Q: The target is a GntR-family DNA-binding transcriptional regulator from Marinomonas.

Target sequence: MKVSESIYIALRDRLMSGFYEPGTRLVEEALASELDASRTPVRAAIQKLIADGFLEQAPKRGAVVSMVGKSEIVDIYNLRVVLEGHAVCLASERVSENSLNAMKETVNRMEHAIDNKKIGYQEVLKEANRDFHYLIYESSLNPMIRSFGSRLLEFPLVIGRYYIYTDEQVRNSIKEHRQIIKAIETGDAQWAKSSIESHLMGALNSFKRKPT

Starting minibinder: SFVFSKRDYPFLLEAAAFARKNIKERKADKKSRKDNGLDTPAQIRANASHIRLLQRFLDDAERYINIYLEDVRRRN

A model of the two together, with the target as the first chain:
């Protein structure tokens, strides 16, 4: 593993855990000293974190922790409720058998990942969750849902929740995904809508418990 | 090709209304915090960035609404 990748992972985990407050300035020289590393790999890690949306470029060598805080997360999840609630309604009427089977497979991958906990299992959880939501967006056959859904989902604090979830939170999320899939398969649009809204509101509530 | 179904139009109207309401609320909240001296420069930038996110969502919803209405007009 490159030194810059090791630094990226360490800083990402700090950012996901709330170690830094939004708006905190991260200075390359200070981070290099703290991490006992040269500035080159630190700068590379910071640039990747900026590209991933965790950090914003600062005027004078360094970065600022993304300003997506509690109020922005609330609005992001409220937008997701509107978009994904409509998406599952459409998907319950439009989903192909192949897409439905692919959704089921994402849940199987998540369950296998949490059951075995091989190195990198949290990345598998993240990717399977991404695939699950993308399949719903695609099955809606609505280009606005596909476009905006991905942008809201890919916010680092949203898509990266599985890096910091407890085992119980992961297993509850898996059960919620199964219920959404069952509602879609049944063709019950209102049940699908209620199920995904409950799932998203539960995920939003996890932010309240974390940053006391 | 065919981008929207008839069913998507009510959703687009709802999405636009949601975005307008939240933008209005965020602008009012920003003014209240400024009037009470509650914001740092970083918080001012964050709120502006958040309003731009909502505005982009609204603009996209309105663009799709216009595409749909133009398609309906051309087909009738």
């Amino acid at each position: 593993m490159k030194v810059s990748e090791s630094i990226y992972i360490a800083l990402r985990d700090r950012l996901m855990s709330g170690f830094y407050e939004p708006g905190t300035r991260l200075v390359e020289e200070a981070l290099a000293s703290e991490l006992d590393a040269s500035r080159t790999p630190v700068r590379a890690a910071i640039q990747k974190l900026i590209a991933d949306g965790f950090l914003e470029q600062a005027p004078k060598r360094g970065a600022v922790v993304s300003m997506v805080g509690k109020s922005e997360i609330v609005d992001i999840y409220n937008l997701r409720v509107v978009l994904e609630g409509h998406a599952v309604c459409l998907a319950s009427e439009r989903v192909s058998e192949n897409s439905l089977n692919a959704m089921k497979e994402t849940v199987n991958r998540m369950e296998h990942a949490i059951d075995n906990k091989k190195i990198g299992y949290q990345e598998v959880l993240k990717e399977a969750n991404r695939d699950f939501h993308y399949l719903i967006y695609e099955s809606s056959l609505n280009p606005m849902i596909r476009s905006f859904g991905s942008r809201l989902l890919e916010f680092p604090l949203v898509i990266g929740r599985y890096y910091i979830y407890t085992d119980e939170q992961v297993r509850n999320s898996i059960k919620e995904h199964r219920q959404i899939i069952k509602a879609i398969e049944t063709g019950d649009a209102q049940w699908a809508k209620s199920s995904i809204e409950s799932h998203l509101m539960g995920a939003l509530n996890s932010f309240k418990r974390k940053p006391t | 090709s065919f981008v929207f179904s008839k069913r998507d139009y009510p959703f687009l109207l709802e999405a636009a209304a949601f975005a307008r309401k939240n933008i209005k609320e965020r602008k009012a909240d920003k003014k209240s915090r400024k009037d009470n001296g509650l914001d740092t420069p970083a918080q001012i930038r964050a709120n502006a960035s958040h309003i731009r996110l909502l505005q982009r969502f609204l603009d996209d919803a309105e663009r799709y609404i216009n595409i749909y209405l133009e398609d309906v007009r051309r087909r009738n």

All structures and binding outcomes here come from computed models of the complex, not from measurement.

Would a binder with F18L and L53F bind less well than the starting design?

A: No, it is predicted to bind far better, and it becomes the incumbent, the design later substitutions build on. In helix 1, L18 keeps target N78 and L79 but gives up V82. In helix 2, L53 packs only against target F155, whereas F53 also reaches I76, R151 and L152. The ring plausibly covers this largely nonpolar patch better, though the two substitutions' effects cannot be separated.

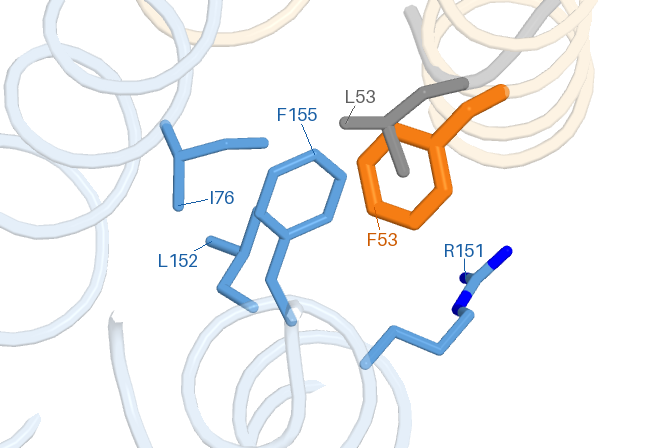
Binder L53F, with the old side chain gray, the new one orange, and target I76, R151, L152 and F155 blue. Each close-up shows one of several predicted models, with close polar atoms joined by dashes; a bond that most other predictions lack is treated as absent in the text.

Q: Would R26H with L54K compromise the binder's hold?

A: Yes, the predicted hold is far weaker. H26, in helix 1, trades arginine's packing and salt bridge with target D75 for a hydrogen bond. K54, in helix 2, forms its own bridge to D75, but binder H50 loses its contacts with target D75 and I76. Lysine may disturb its neighbors more than its charge pairing helps.

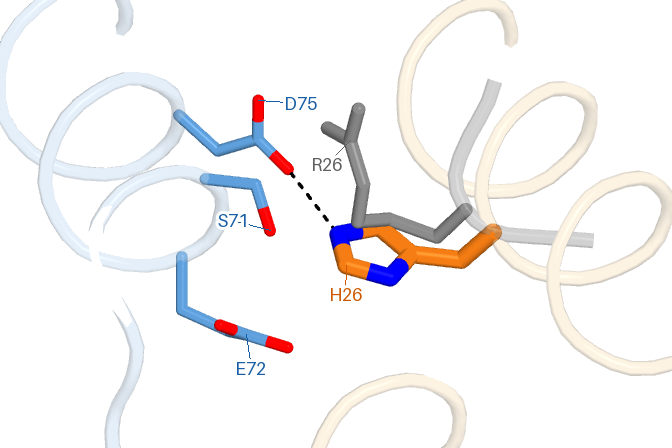
Binder R26H beside target S71, E72 and D75.

Q: Would the R7V, D60I mutant outcompete the incumbent?

A: No, it is expected to lose. Two salt bridges disappear: R7 in helix 1 with target E93, and D60 in helix 2 with target R151. I60 still rests on target F148, but binder R56 now lies near R151, so uncompensated positive charge may contribute.

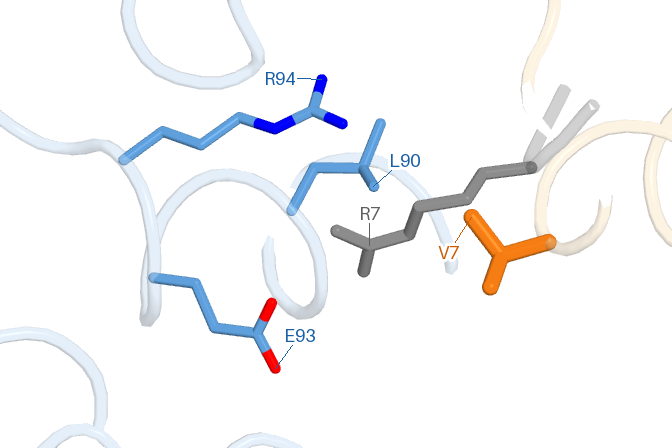
Binder R7V near target L90, E93 and R94.

Q: Does binding get worse or better with A15Y and L54F?

A: Worse, by the prediction. A15, in helix 1, only grazes the target, while Y15 meets its L79, V82, L83, F148 and L152. F54 presses on target D75, I76 and L79, and binder R26 and H50 lose packing. The cost could come from burying a hydroxyl among nonpolar residues, or from crowding by the added rings.

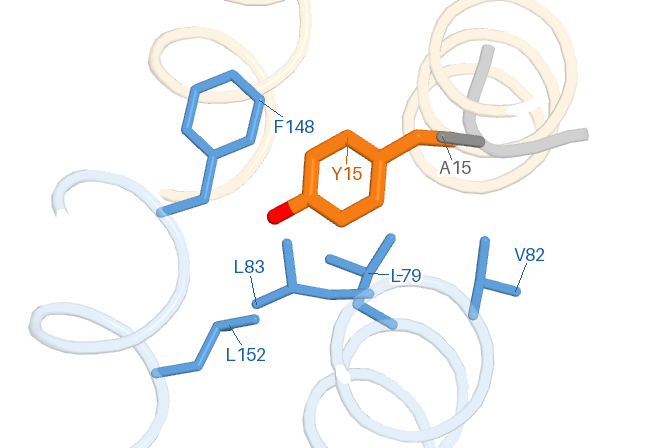
Binder A15Y among target L79, V82, L83, F148 and L152.

Q: After A15F and F57L, how well does the binder bind?

A: Better than before in the models, so this mutant becomes the incumbent. F15 reaches the same hydrophobic pocket as tyrosine, with no hydroxyl to bury. In helix 2, L57 keeps target F148 and adds R151, leaving L79 and L152 to the new ring. The smaller residue may make room for the larger, although neither is tested alone.

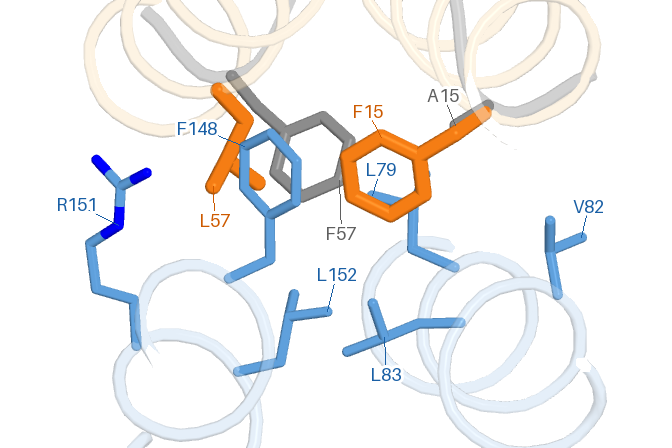
Binder F57L and A15F with target L79, V82, L83, F148, R151 and L152.

Q: Could R7W with F15R strengthen binding?

A: No, predicted binding falls sharply. R15 retains only F148 of the target pocket, and W7 exchanges the salt bridge to target E93 for packing on H86. Replacing a well-packed ring with a charge in oily surroundings is the likelier cause.

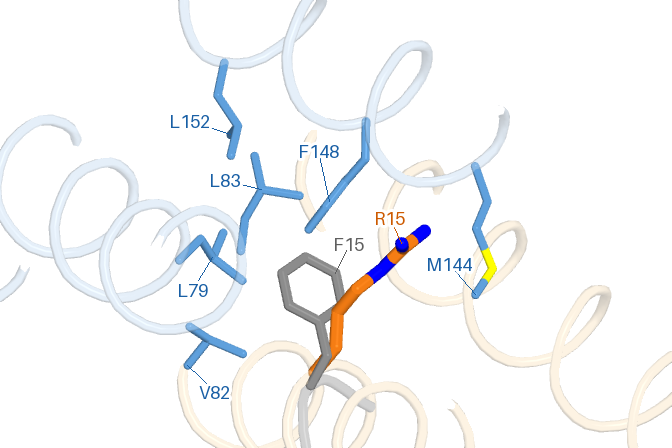
Binder F15R with target L79, V82, L83, M144, F148 and L152.

Q: Would the A19L, D29E mutant bind less well than the incumbent?

A: No, it is predicted to bind about as well, and the incumbent stays. Both positions lie in helix 1. L19 makes fuller contact with target L79, while E29, like aspartate, only brushes target S71. Binder F15 and H50 lose some packing, perhaps cancelling any gain.

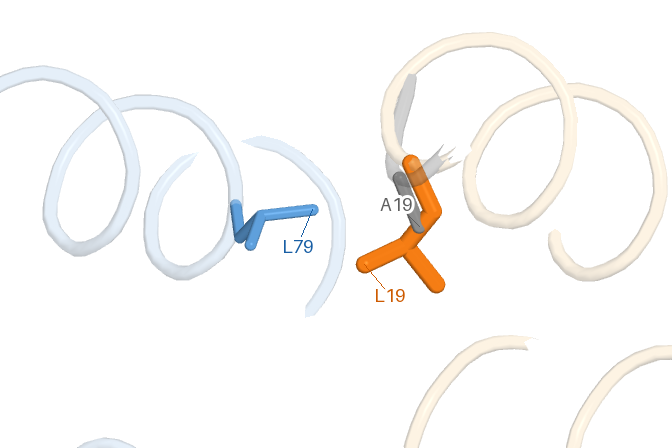
Binder A19L beside target L79.

Q: Would V3I and H50F loosen the hold?

A: Unlikely; the modelled hold is about the same. Loop position 3 makes no lasting contact either way. In helix 2, F50 keeps target E72 and I76 and replaces the hydrogen bond to D75 with packing on D75 and F155. Binder R26 also gains hydrogen bonds to target S71, with no evident net benefit.

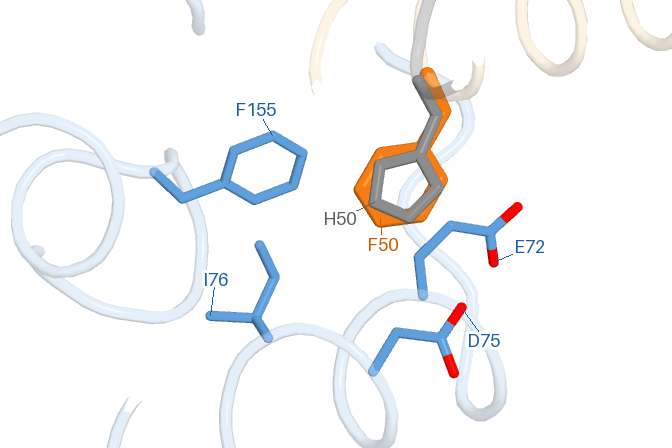
Binder H50F with target E72, D75, I76 and F155.

Q: Would a mutant with R26I and L57I outcompete the incumbent?

A: Plausibly not; the predictions are evenly matched. I57 touches target F148 and R151 just as leucine does. I26 gives up the salt bridge to target D75, which suggests that the bridge is dispensable here and casts suspicion on L54K in the earlier R26H mutant.

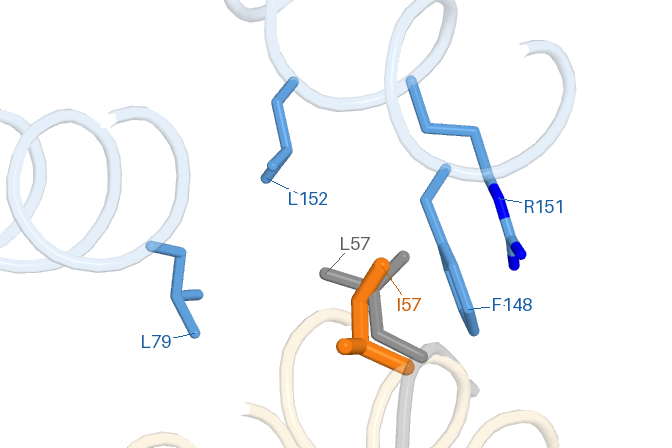
Binder L57I near target L79, F148, R151 and L152.

Q: Is binding worse or better with D60W and A61F?

A: The computed binding is worse. Both new rings in helix 2 lie against target F148, but W60 can only pack on target R151, where aspartate forms a salt bridge. Binder D8 also loses its contacts with target N142 and M144. Added bulk seems a poor replacement for those interactions.

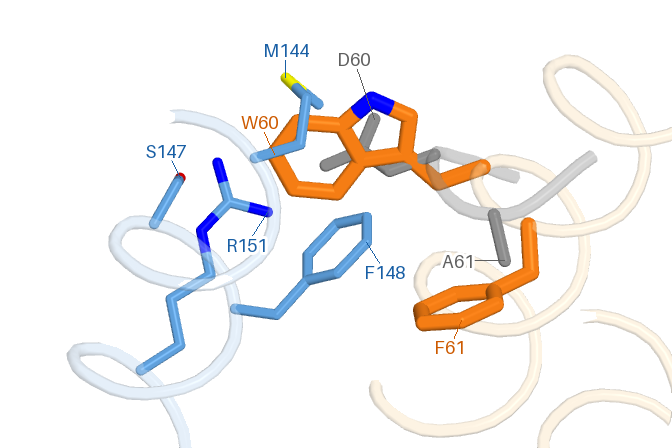
Binder D60W and A61F with target M144, S147, F148 and R151.

Q: How well does the binder bind after R7A and H50F?

A: About as well as before, the models suggest. F50 again trades a hydrogen bond for packing, and A7 drops the salt bridge to target E93. That bridge therefore looks optional, making D60I the likelier problem in the earlier R7V mutant.

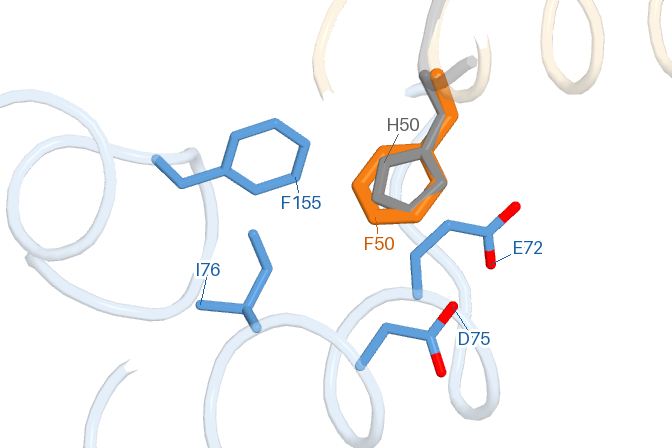
Binder H50F beside target E72, D75, I76 and F155.

Q: Could N22L and I44Q boost affinity?

A: No, predicted affinity stays level. L22, in helix 1, keeps target D75 and adds L79, while binder H50 slips off target I76. Position 44, in helix 2, has no stable contact as either residue. Extra nonpolar contact with target L79 again seems to bring little.

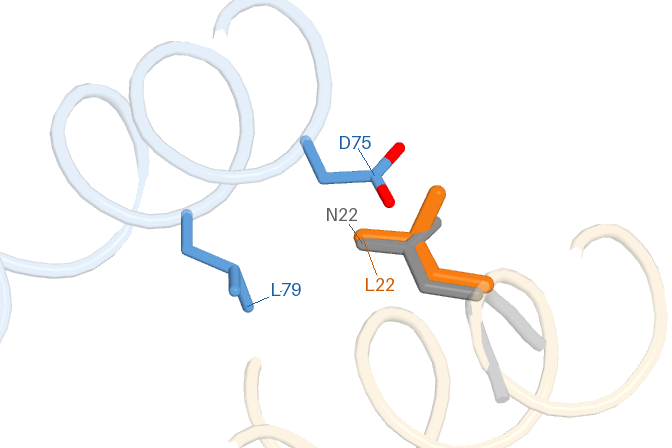
Binder N22L beside target D75 and L79.

Q: Would the F11M, F53S mutant bind less well than the incumbent?

A: No, it is expected to bind about as well. M11, in helix 1, keeps target V82, L83, H86 and I145 and loses only M144, so a flexible hydrophobic chain may stand in for the ring. S53 leaves target I76, R151 and L152 and touches F155. The contacts do not explain why that is tolerated, and it cautions against crediting F53 alone for the first mutant's gain.

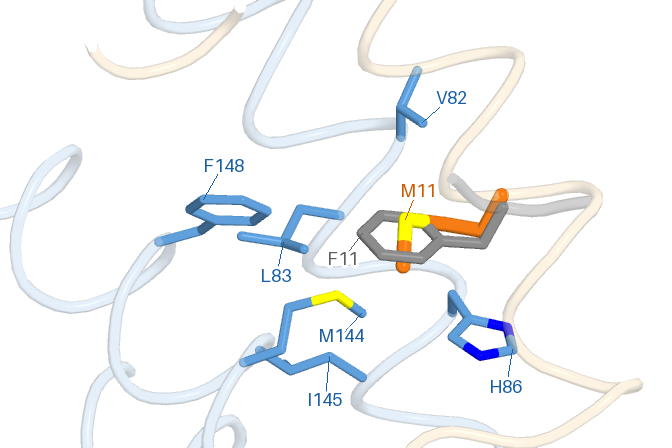
Binder F11M among target V82, L83, H86, M144, I145 and F148.

Q: Would H50F with R56G weaken the grip?

A: Unlikely; the predicted grip is essentially unchanged. F50 makes the same exchange as in its other mutants. Position 56, in helix 2, merely skims target R151 as arginine or glycine, so there is probably little contact to lose.

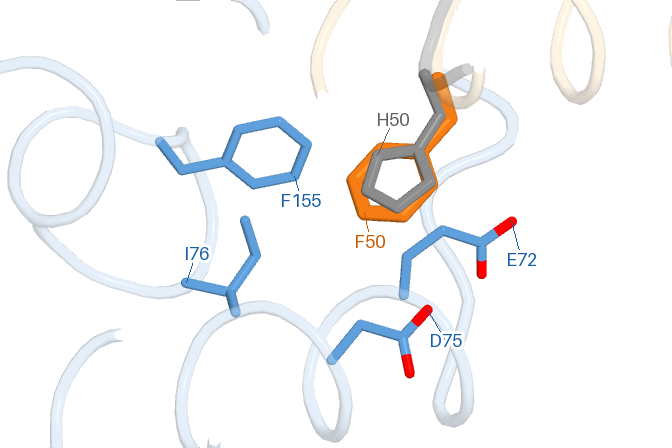
Binder H50F near target E72, D75, I76 and F155.

Q: Would the F53W, L57P mutant beat the incumbent for the target?

A: No, it is predicted to lose. W53 adds target F155 and a backbone hydrogen bond to R151, but P57 nearly loses touch with target F148 and R151. Binder D60 loses its salt bridge, and binder R56 sits close to the like-charged target R151. Proline, lacking a backbone NH, may distort helix 2.

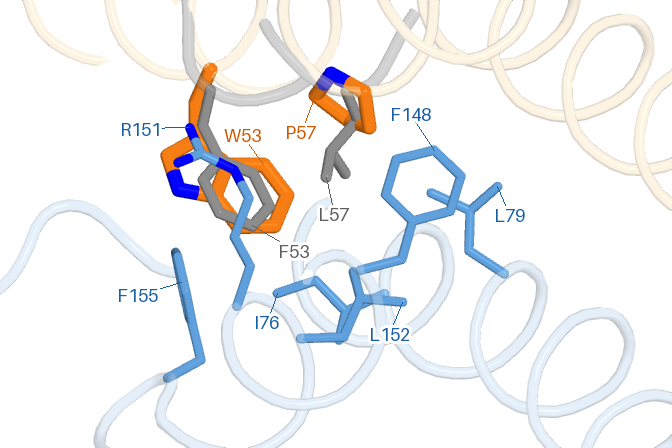
Binder F53W and L57P with target I76, L79, F148, R151, L152 and F155.

Q: Do A42H and Y64M make binding worse or better?

A: Most likely neither, according to the models. At opposite ends of helix 2, H42 keeps target M67 and adds V64, while M64 keeps target M144 and loses F148. These changes may be minor or may offset each other.

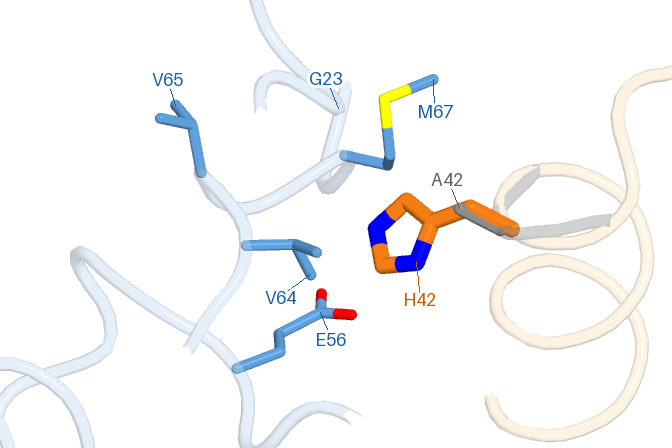
Binder A42H near target G23, E56, V64, V65 and M67.

Q: After R7Q and A19L, how well does it bind?

A: Predicted binding is about the same as before. Q7 gives up the salt bridge to target E93, again without apparent cost. L19 packs against target L79 while binder F15 once more loses target L83, hinting that the two side chains compete for space.

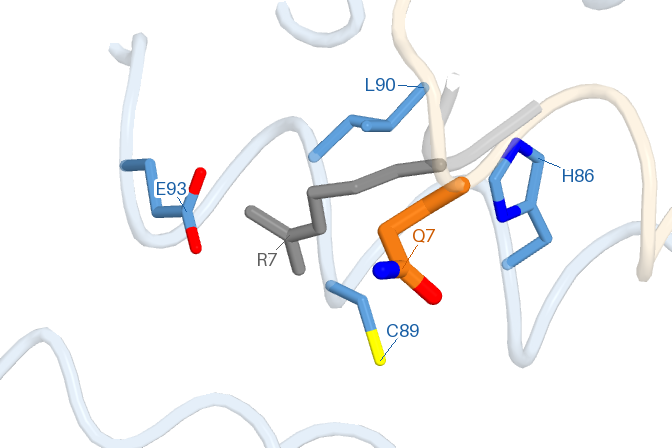
Binder R7Q near target H86, C89, L90 and E93.

Q: Which design is best overall?

A: The incumbent with A15F, F18L, L53F and F57L. It is predicted to bind far better than the start, with a confidently modelled interface.

Its sequence: SFVFSKRDYPFLLEFAALARKNIKERKADKKSRKDNGLDTPAQIRANASHIRFLQRLLDDAERYINIYLEDVRRRN

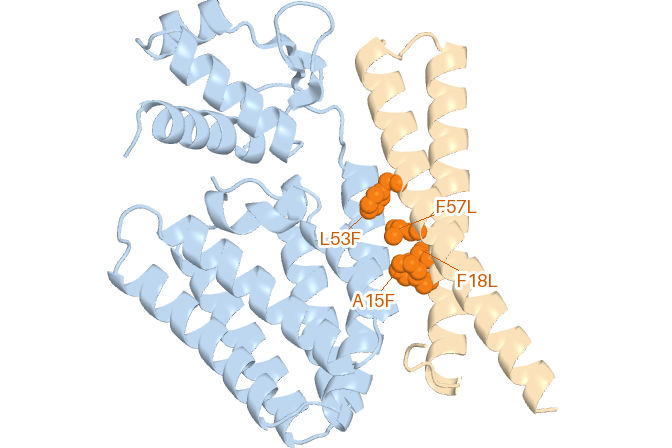
The final complex, with the target pale blue, the binder pale orange and side chains that differ from the start as orange spheres.

Q: What does this target want from a binder?

A: The predictions favor hydrophobic side chains of complementary size over target L79, V82, L83, F148 and L152. On the binder, that means phenylalanine at 15, leucine or isoleucine at 57, leucine at 18, and phenylalanine or methionine at 11. Phenylalanine at 53 extends the packing but does not appear essential. They also favor keeping binder D60 paired with target R151, since every mutant that loses this bridge fares worse. The salt bridges from binder positions 7 and 26 look dispensable, and 50 accepts histidine or phenylalanine.

The models argue against arginine at binder position 15, and possibly tyrosine, as well as lysine or phenylalanine at 54, proline at 57, and large rings at 60 and 61. Every substitution comes paired with another, so these single-position preferences remain inferences.